Client: The target is a NUDIX domain-containing protein from Rhizobiaceae, possibly just one domain of it.

Target sequence: MEAKLPRTRPLLAEIARTGIYVPDALRQQVGALCYRVNMATNEVEILLITTRKSHRWAIPKGWPMGGKAPHEAAKQEALEEAGVSGKISKKVFGHFTYLKYLPDGERVPCMVQVHLLRVEFTVAAYKERGQREIIWCSCFEAAIKVNEPELKGLFRLLYDRHRAGRLR

Starting minibinder: SAAQVVNQARAIVVILEIELELGDHGLNNRQAYNALKKALAFLERSFERAKDSMTPEMVEQYRDLLRRQRKLVREYKRKVEAE

Backbone model:
Amino acid sequence: MEAKLPRTRPLLAEIARTGIYVPDALRQQVGALCYRVNMATNEVEILLITTRKSHRWAIPKGWPMGGKAPHEAAKQEALEEAGVSGKISKKVFGHFTYLKYLPDGERVPCMVQVHLLRVEFTVAAYKERGQREIIWCSCFEAAIKVNEPELKGLFRLLYDRHRAGRLR
Amino acid sequence: SAAQVVNQARAIVVILEIELELGDHGLNNRQAYNALKKALAFLERSFERAKDSMTPEMVEQYRDLLRRQRKLVREYKRKVEAE
């Protein structure tokens, strides 16, 4: 028996038709907002990578990993996707939601739980080396490059915390 | 739980923002406006029922989602009035 992936009807249309519609739970992901402080300028810089399929700018992120706490999974994603690691915060920094396109064209809403990673080192050999563009940019440039309003807000929050001396 | 209520609200608002940006929902402006108002009413009722169990951070997140949904309603109210 082959399971066909259901085509998700637009939520707006379901609300119009039924008047009450609660979407299925968002699929959960974890992500690392990787940053470093440029010691010469005292500016915070954010690491962005491109997604492999759509080549959109994003932070390292992925599905939860069995047996790992969310912050450790986020740290692992940063290492595998961008070759960076360091001190990951256990506290949730924030969330953002995006629409993930699956290989068959189905759209799946995902909520990304975001943990801060202060980058301490890079590695030359890592799982996805060569598969993605990687840049370091200011919080302002990062906010321009990504599409998700909530993610732009997290970059601003990081900037504000750094300026206030609350970034650890 | 309160966290589930906030997450459901986030899903509703963000999915609607995306669908309206893409324009692939299949509705005319009147239908979209009415659906957006129904979603806002649901979000407001859900907030009132759950806010006493929310942390201050959750309340602020929810209030931001309400502001975003109200913006969508206003945008489509203007579109309907312009027809």

Consultant: Every structure and binding outcome here is computed rather than measured.

Client: What does Phe42Trp do in the binder's second helix?

Consultant: It is predicted to be tolerated. Phenylalanine rests against target Val22, and the larger tryptophan also reaches Ile20, without evident benefit. The starting design remains the incumbent, the best so far.

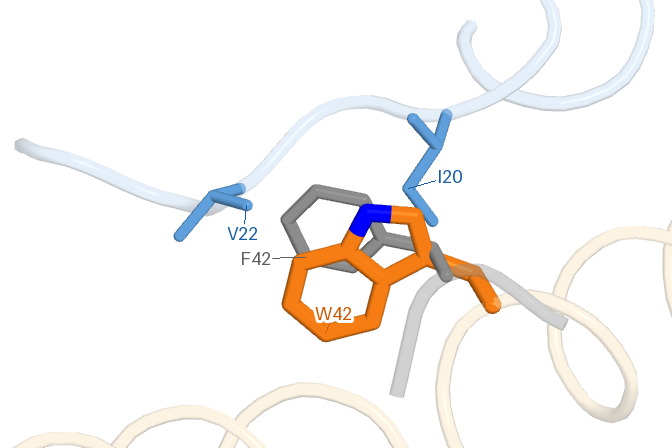
Phe42Trp near target Ile20 and Val22, with the old side chain gray, the new one orange and target residues blue. Dashes in these pictures mark polar contacts in a single prediction; the description keeps to bonds found in a majority of the models.

Client: And Glu19Asp, in the first helix?

Consultant: Predicted affinity holds steady, so the incumbent stays. Both acids hydrogen-bond to the backbone of target Leu11 and Leu12, which probably matters more than their length. Aspartate also shifts some packing from Leu11 to Leu12 and forms a salt bridge with target Arg107.

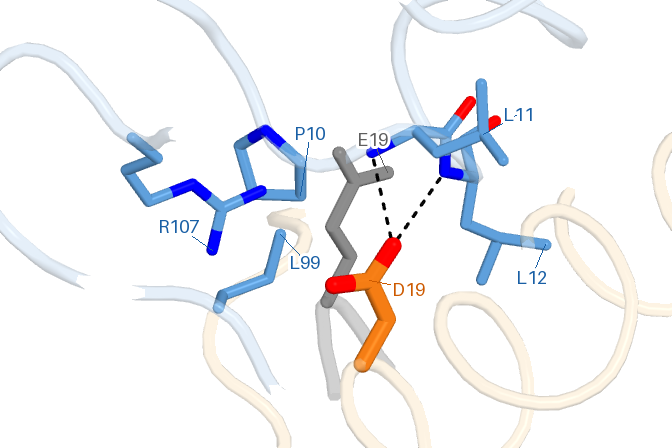
Glu19Asp beside target Pro10, Leu11, Leu12 and Arg107.

Client: What about Arg10Met, Ala11Ser, Ala35Ser and Leu36Tyr together?

Consultant: This mutant is predicted to bind far more weakly, and its placement is uncertain. Methionine cannot keep the salt bridge from binder Arg10 to target Glu150. The other changes put hydroxyls where nonpolar side chains met target Leu26, Leu12, Ile15 and Ala16. Any could contribute.

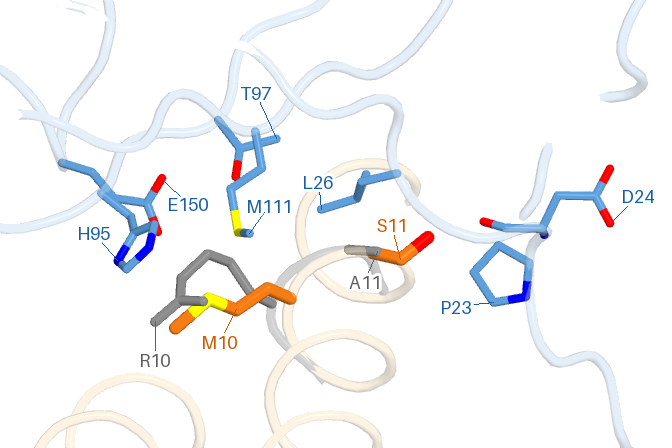
Ala11Ser and Arg10Met laid onto the earlier pose, near target Leu26, Met111 and Glu150.

Client: How does Glu19Val fare?

Consultant: Predicted affinity falls steeply, with no reliable binding arrangement. Unlike glutamate or aspartate, valine's side chain cannot hydrogen-bond to the backbone of target Leu11 and Leu12, suggesting that this polar contact anchors the binder.

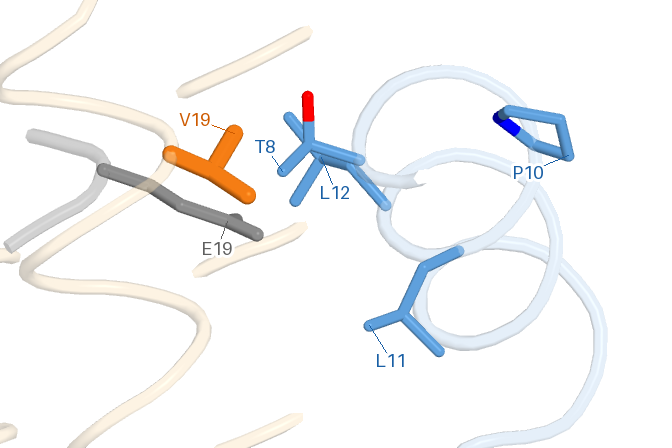
Glu19Val near target Pro10, Leu11 and Leu12.

Client: Suppose we combine Val14Leu, Ile15Tyr, Asp24Val and His25Met.

Consultant: That is predicted to be severely damaging, and the complex is poorly defined. The first helix gains bulk where it met target Thr97, Glu150, Leu11 and Pro109. The following loop loses the acid paired with target Arg107 and the histidine against Leu12. The effects cannot be separated.

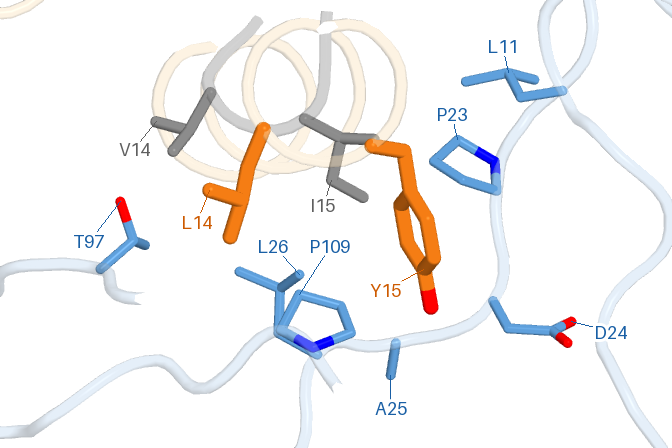
Ile15Tyr and Val14Leu among target Leu11, Pro23, Thr97 and Pro109.

Client: What about Val14Phe alone?

Consultant: It is predicted to boost binding greatly and becomes the incumbent. Valine touched target Thr97 and Glu150; phenylalanine lies across Thr97, Tyr98, Leu99 and Pro109. Its broad ring probably covers a largely nonpolar strand surface that valine left open. Binder Asn7 and Arg10 also gain packing against target His95, while binder Phe42 leaves target Val22.

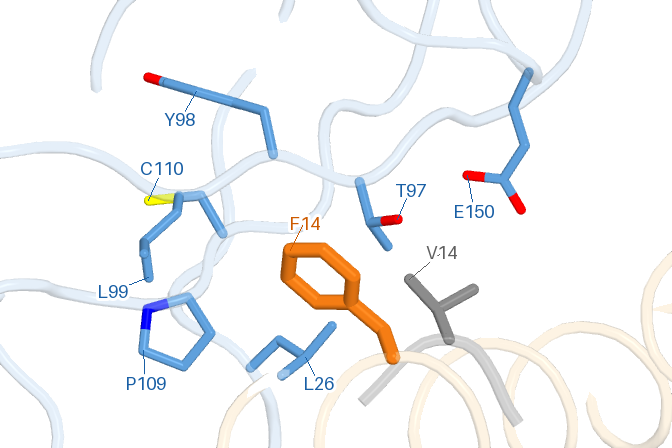
Val14Phe beside target Thr97, Tyr98, Leu99 and Pro109.

Client: With Phe14 in place, what does Ala35Val do?

Consultant: Predicted affinity falls, so the change is dropped. Both residues meet target Leu12, Ile15 and Ala16, but valine's branching may displace the second helix. Binder Leu16 and Lys38 lose target Ile15, and binder Leu36 loses target Leu12, despite new contacts with target Tyr21.

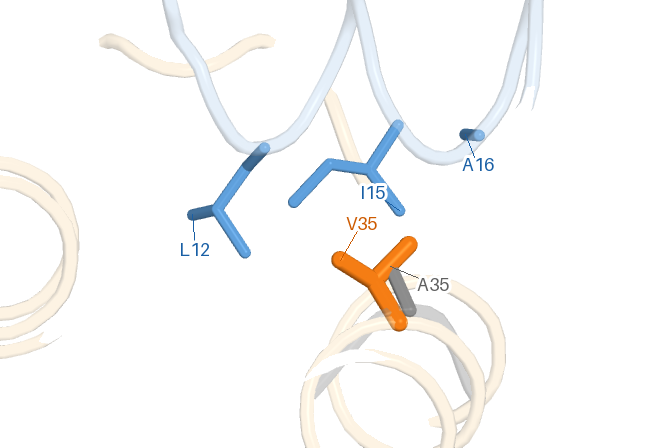
Ala35Val facing target Leu12, Ile15 and Ala16.

Client: And Ile18Leu, in the first helix?

Consultant: It is predicted to bind more weakly. Both isomers touch target Leu99, so the contacts do not explain the difference.

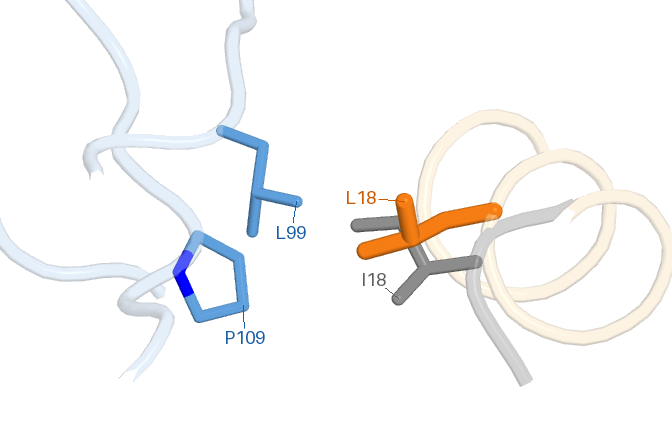
Ile18Leu near target Leu99 and Pro109.

Client: How does Phe42Trp behave in this incumbent?

Consultant: Here it is predicted to diminish binding. Phenylalanine now sits against target Ile20, and tryptophan adds Val22. The contacts leave the loss unexplained, but a change tolerated in one background can evidently be costly in another.

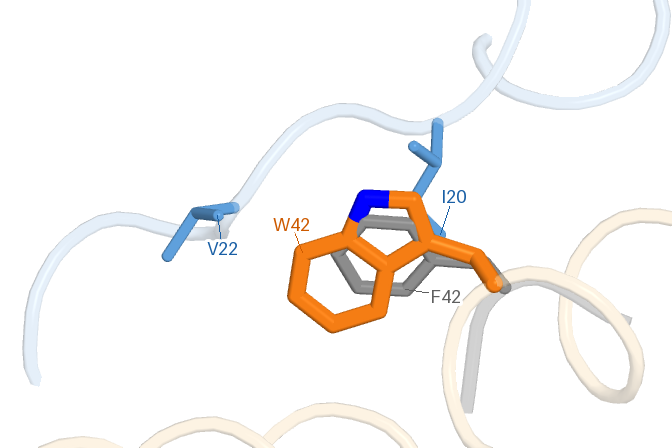
Phe42Trp beside target Ile20 and Val22.

Client: What about Ala35Met?

Consultant: Predicted affinity falls sharply. Methionine keeps target Ile15 and Ala16 but loses Leu12, and binder Ile12 parts from target Pro23. As with valine, there seems to be little room between the helices, and the longer side chain fares worse.

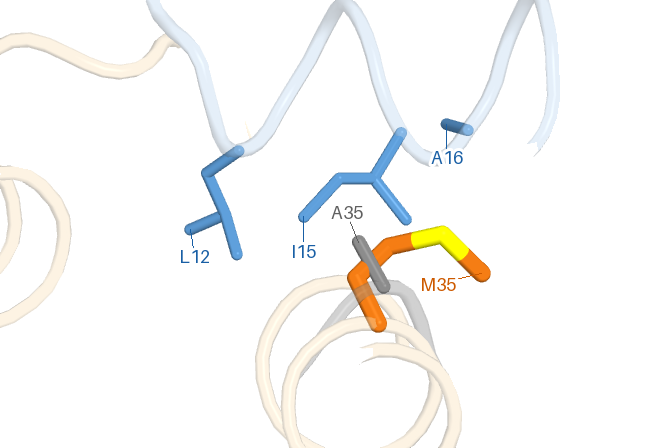
Ala35Met facing target Leu12, Ile15 and Ala16.

Client: Take Gln8Lys, Asp24Arg, Leu27Val and Ala32Leu together.

Consultant: They are predicted to be highly damaging, leaving no dependable model of the complex. Binder Gln8 lay against target Val22, Leu27 covered target Leu12 and Ala13, and Ala32 grazed Leu12. Reshaping that packing may hurt, as may positive charge near target Arg7 and Arg107, but neither is isolated.

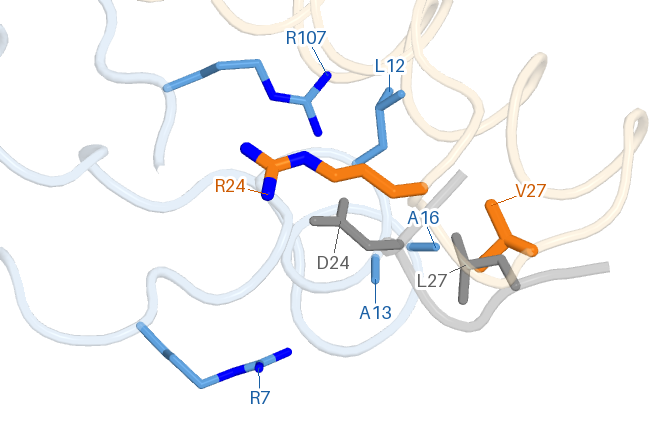
Leu27Val and Asp24Arg near target Arg7, Leu12, Ala13 and Arg107.

Client: And Asp24Asn by itself?

Consultant: It is predicted to be tolerated, and the incumbent stands. Either residue only brushes target Pro10, so the negative charge seems dispensable in this background.

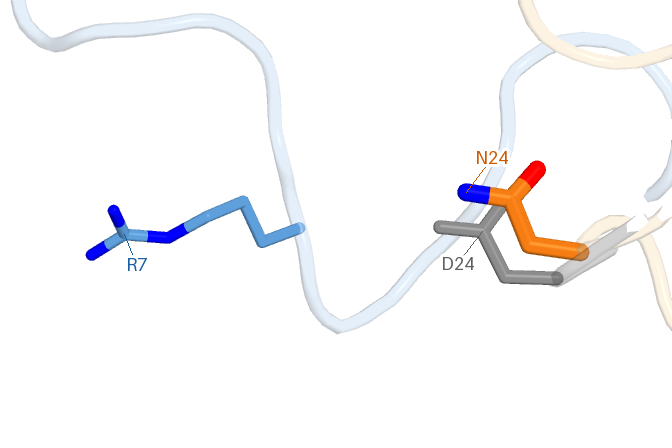
Asp24Asn near target Arg7.

Client: What happens with Phe14Tyr?

Consultant: The mutant is predicted to bind much more weakly. Tyrosine retains target Thr97 but loses Tyr98, Leu99 and Pro109, and binder Arg10 loses packing against target Glu150. The hydroxyl may be too bulky or too polar for the ring's former seat.

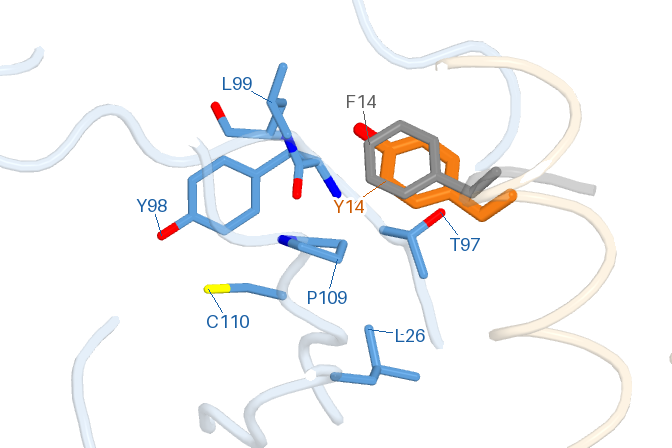
Phe14Tyr near target Thr97, Tyr98, Leu99 and Pro109.

Client: How about Gln8Leu, Phe14Leu, Leu27Phe and Ala39Arg?

Consultant: Predicted affinity falls a long way, and the binder's position is unresolved. Losing the ring at binder position 14 is a plausible cause. However, the mutant also alters the contact with target Val22 and adds bulk near target Leu12 and Ile15.

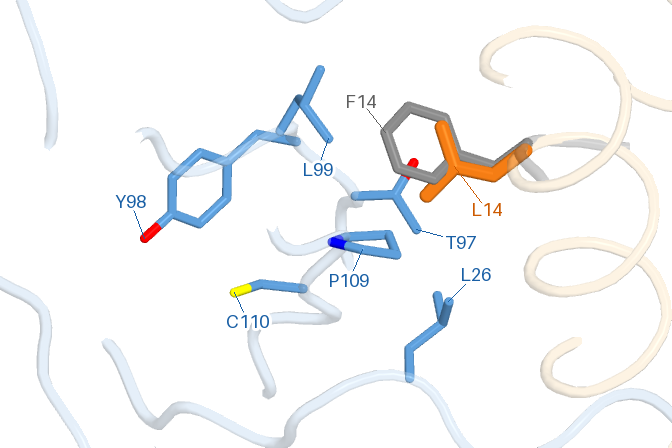
Phe14Leu laid onto the earlier pose, near target Thr97, Tyr98, Leu99 and Pro109.

Client: And Ile15Lys, Glu19Asp, Leu20Arg and Ala35Val?

Consultant: This combination is predicted to be advantageous and becomes the incumbent. Lys15 keeps isoleucine's contacts with target Leu11, Pro23 and Leu26, presumably through its hydrocarbon stem. Asp19 preserves the backbone hydrogen bonds and a salt bridge to target Arg7. Arg20 has no stable target partner, where leucine only grazed Leu12. Val35 meets the same residues as alanine did.

Elsewhere, binder Ile12 and Lys38 gain target Tyr21, while some packing on target Ile15 and Ile20 disappears. No single change earns the credit: separately, Glu19Asp is predicted to be neutral in the starting design and Ala35Val damaging in the previous incumbent.

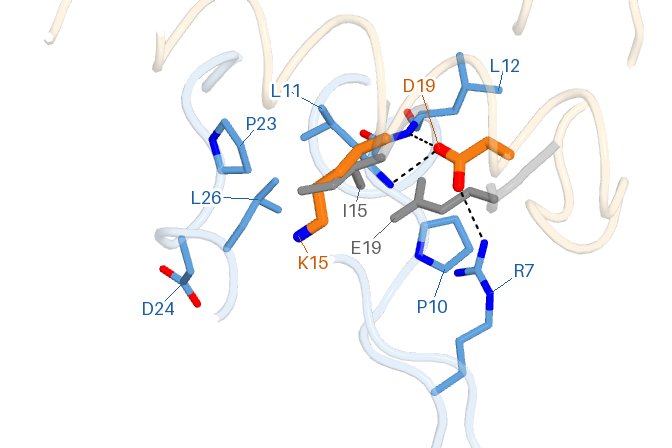
Glu19Asp and Ile15Lys among target Arg7, Leu11, Leu12, Pro23 and Leu26.

Client: From there, what do Arg10Pro, Asp24Ser, Ala32Leu and Arg68Ala do?

Consultant: They are predicted to diminish binding drastically, with no trustworthy docked structure. The mutant removes both arginines paired with target Glu150, plus the acid now paired with target Arg7. Proline may also distort the first helix, and leucine may crowd target Leu12. Their shares are unknown.

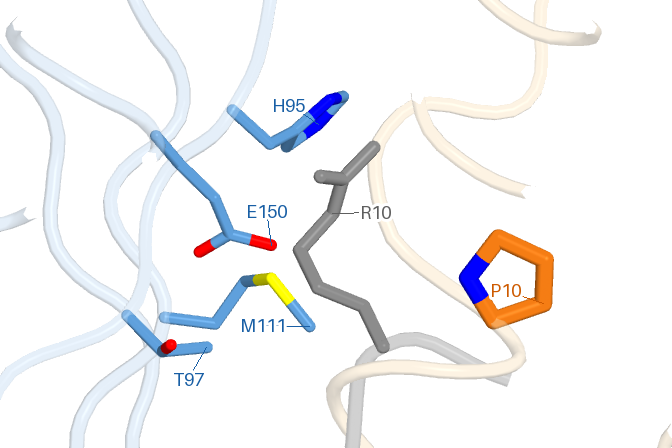
Arg10Pro laid onto the earlier pose, near target His95, Thr97, Met111 and Glu150.

Client: What about Lys15Leu, Leu22Ala, Asp24Glu and Glu57Gln?

Consultant: Predicted affinity falls. Leu15 adds a contact with target Pro109, but Ala22 gives up most of leucine's packing on target Arg7 and Arg107. Glu24 loses the salt bridge to Arg7. In the third helix, Gln57 touches target Leu157 and trades a salt bridge with target Arg161 for a hydrogen bond. These peripheral losses may together outweigh the added packing.

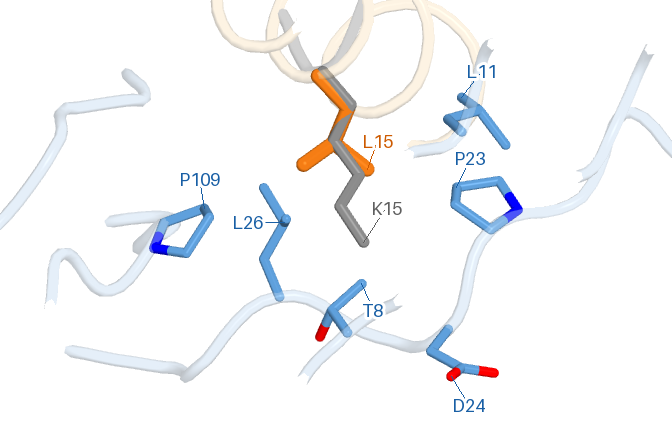
Lys15Leu among target Leu11, Pro23, Leu26 and Pro109.

Client: And Phe14Ala?

Consultant: It is predicted to bind far more weakly, with no convincing placement. A methyl group cannot span target Thr97, Tyr98, Leu99 and Pro109, which supports a central role for the ring.

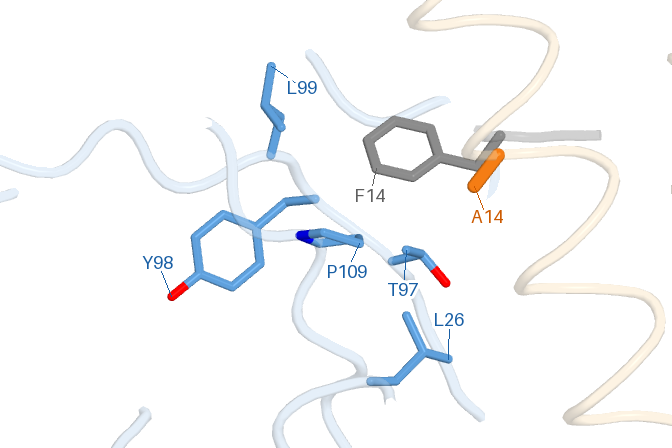
Phe14Ala near target Thr97, Tyr98, Leu99 and Pro109.

Client: Which design is best overall?

Consultant: The one carrying Val14Phe, Ile15Lys, Glu19Asp, Leu20Arg and Ala35Val. It is predicted to bind far more tightly than the start, with a confidently modelled interface.

Its sequence: SAAQVVNQARAIVFKLEIDRELGDHGLNNRQAYNVLKKALAFLERSFERAKDSMTPEMVEQYRDLLRRQRKLVREYKRKVEAE

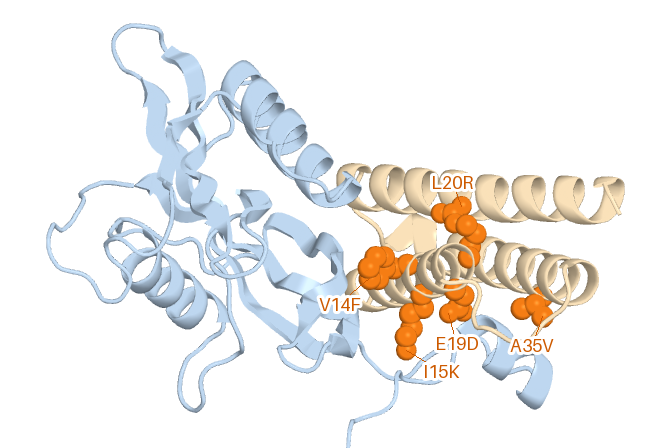
The final complex, with the target pale blue, the binder pale orange and side chains differing from the start as orange spheres.

Client: So what does this target want from a binder?

Consultant: The predictions favor phenylalanine at binder position 14, across target Thr97, Tyr98, Leu99 and Pro109, and an acid at 19 that hydrogen-bonds to the backbone of target Leu11 and Leu12. They also favor isoleucine at 18 and a small side chain at 35: alanine, or valine alongside its companion changes.

Other features are supported by contacts and combined changes only. Binder Arg10 and Arg68 pair with target Glu150, and binder Glu57 with target Arg161. Binder Lys15 lies against target Leu11, Pro23 and Leu26, while binder Leu27 and Leu36 cover target Leu12.

The predictions argue against tyrosine or alanine at binder position 14, valine at 19 and methionine at 35. Tryptophan at 42 reaches more of the target but brings no predicted gain, so extra contact alone is a poor guide.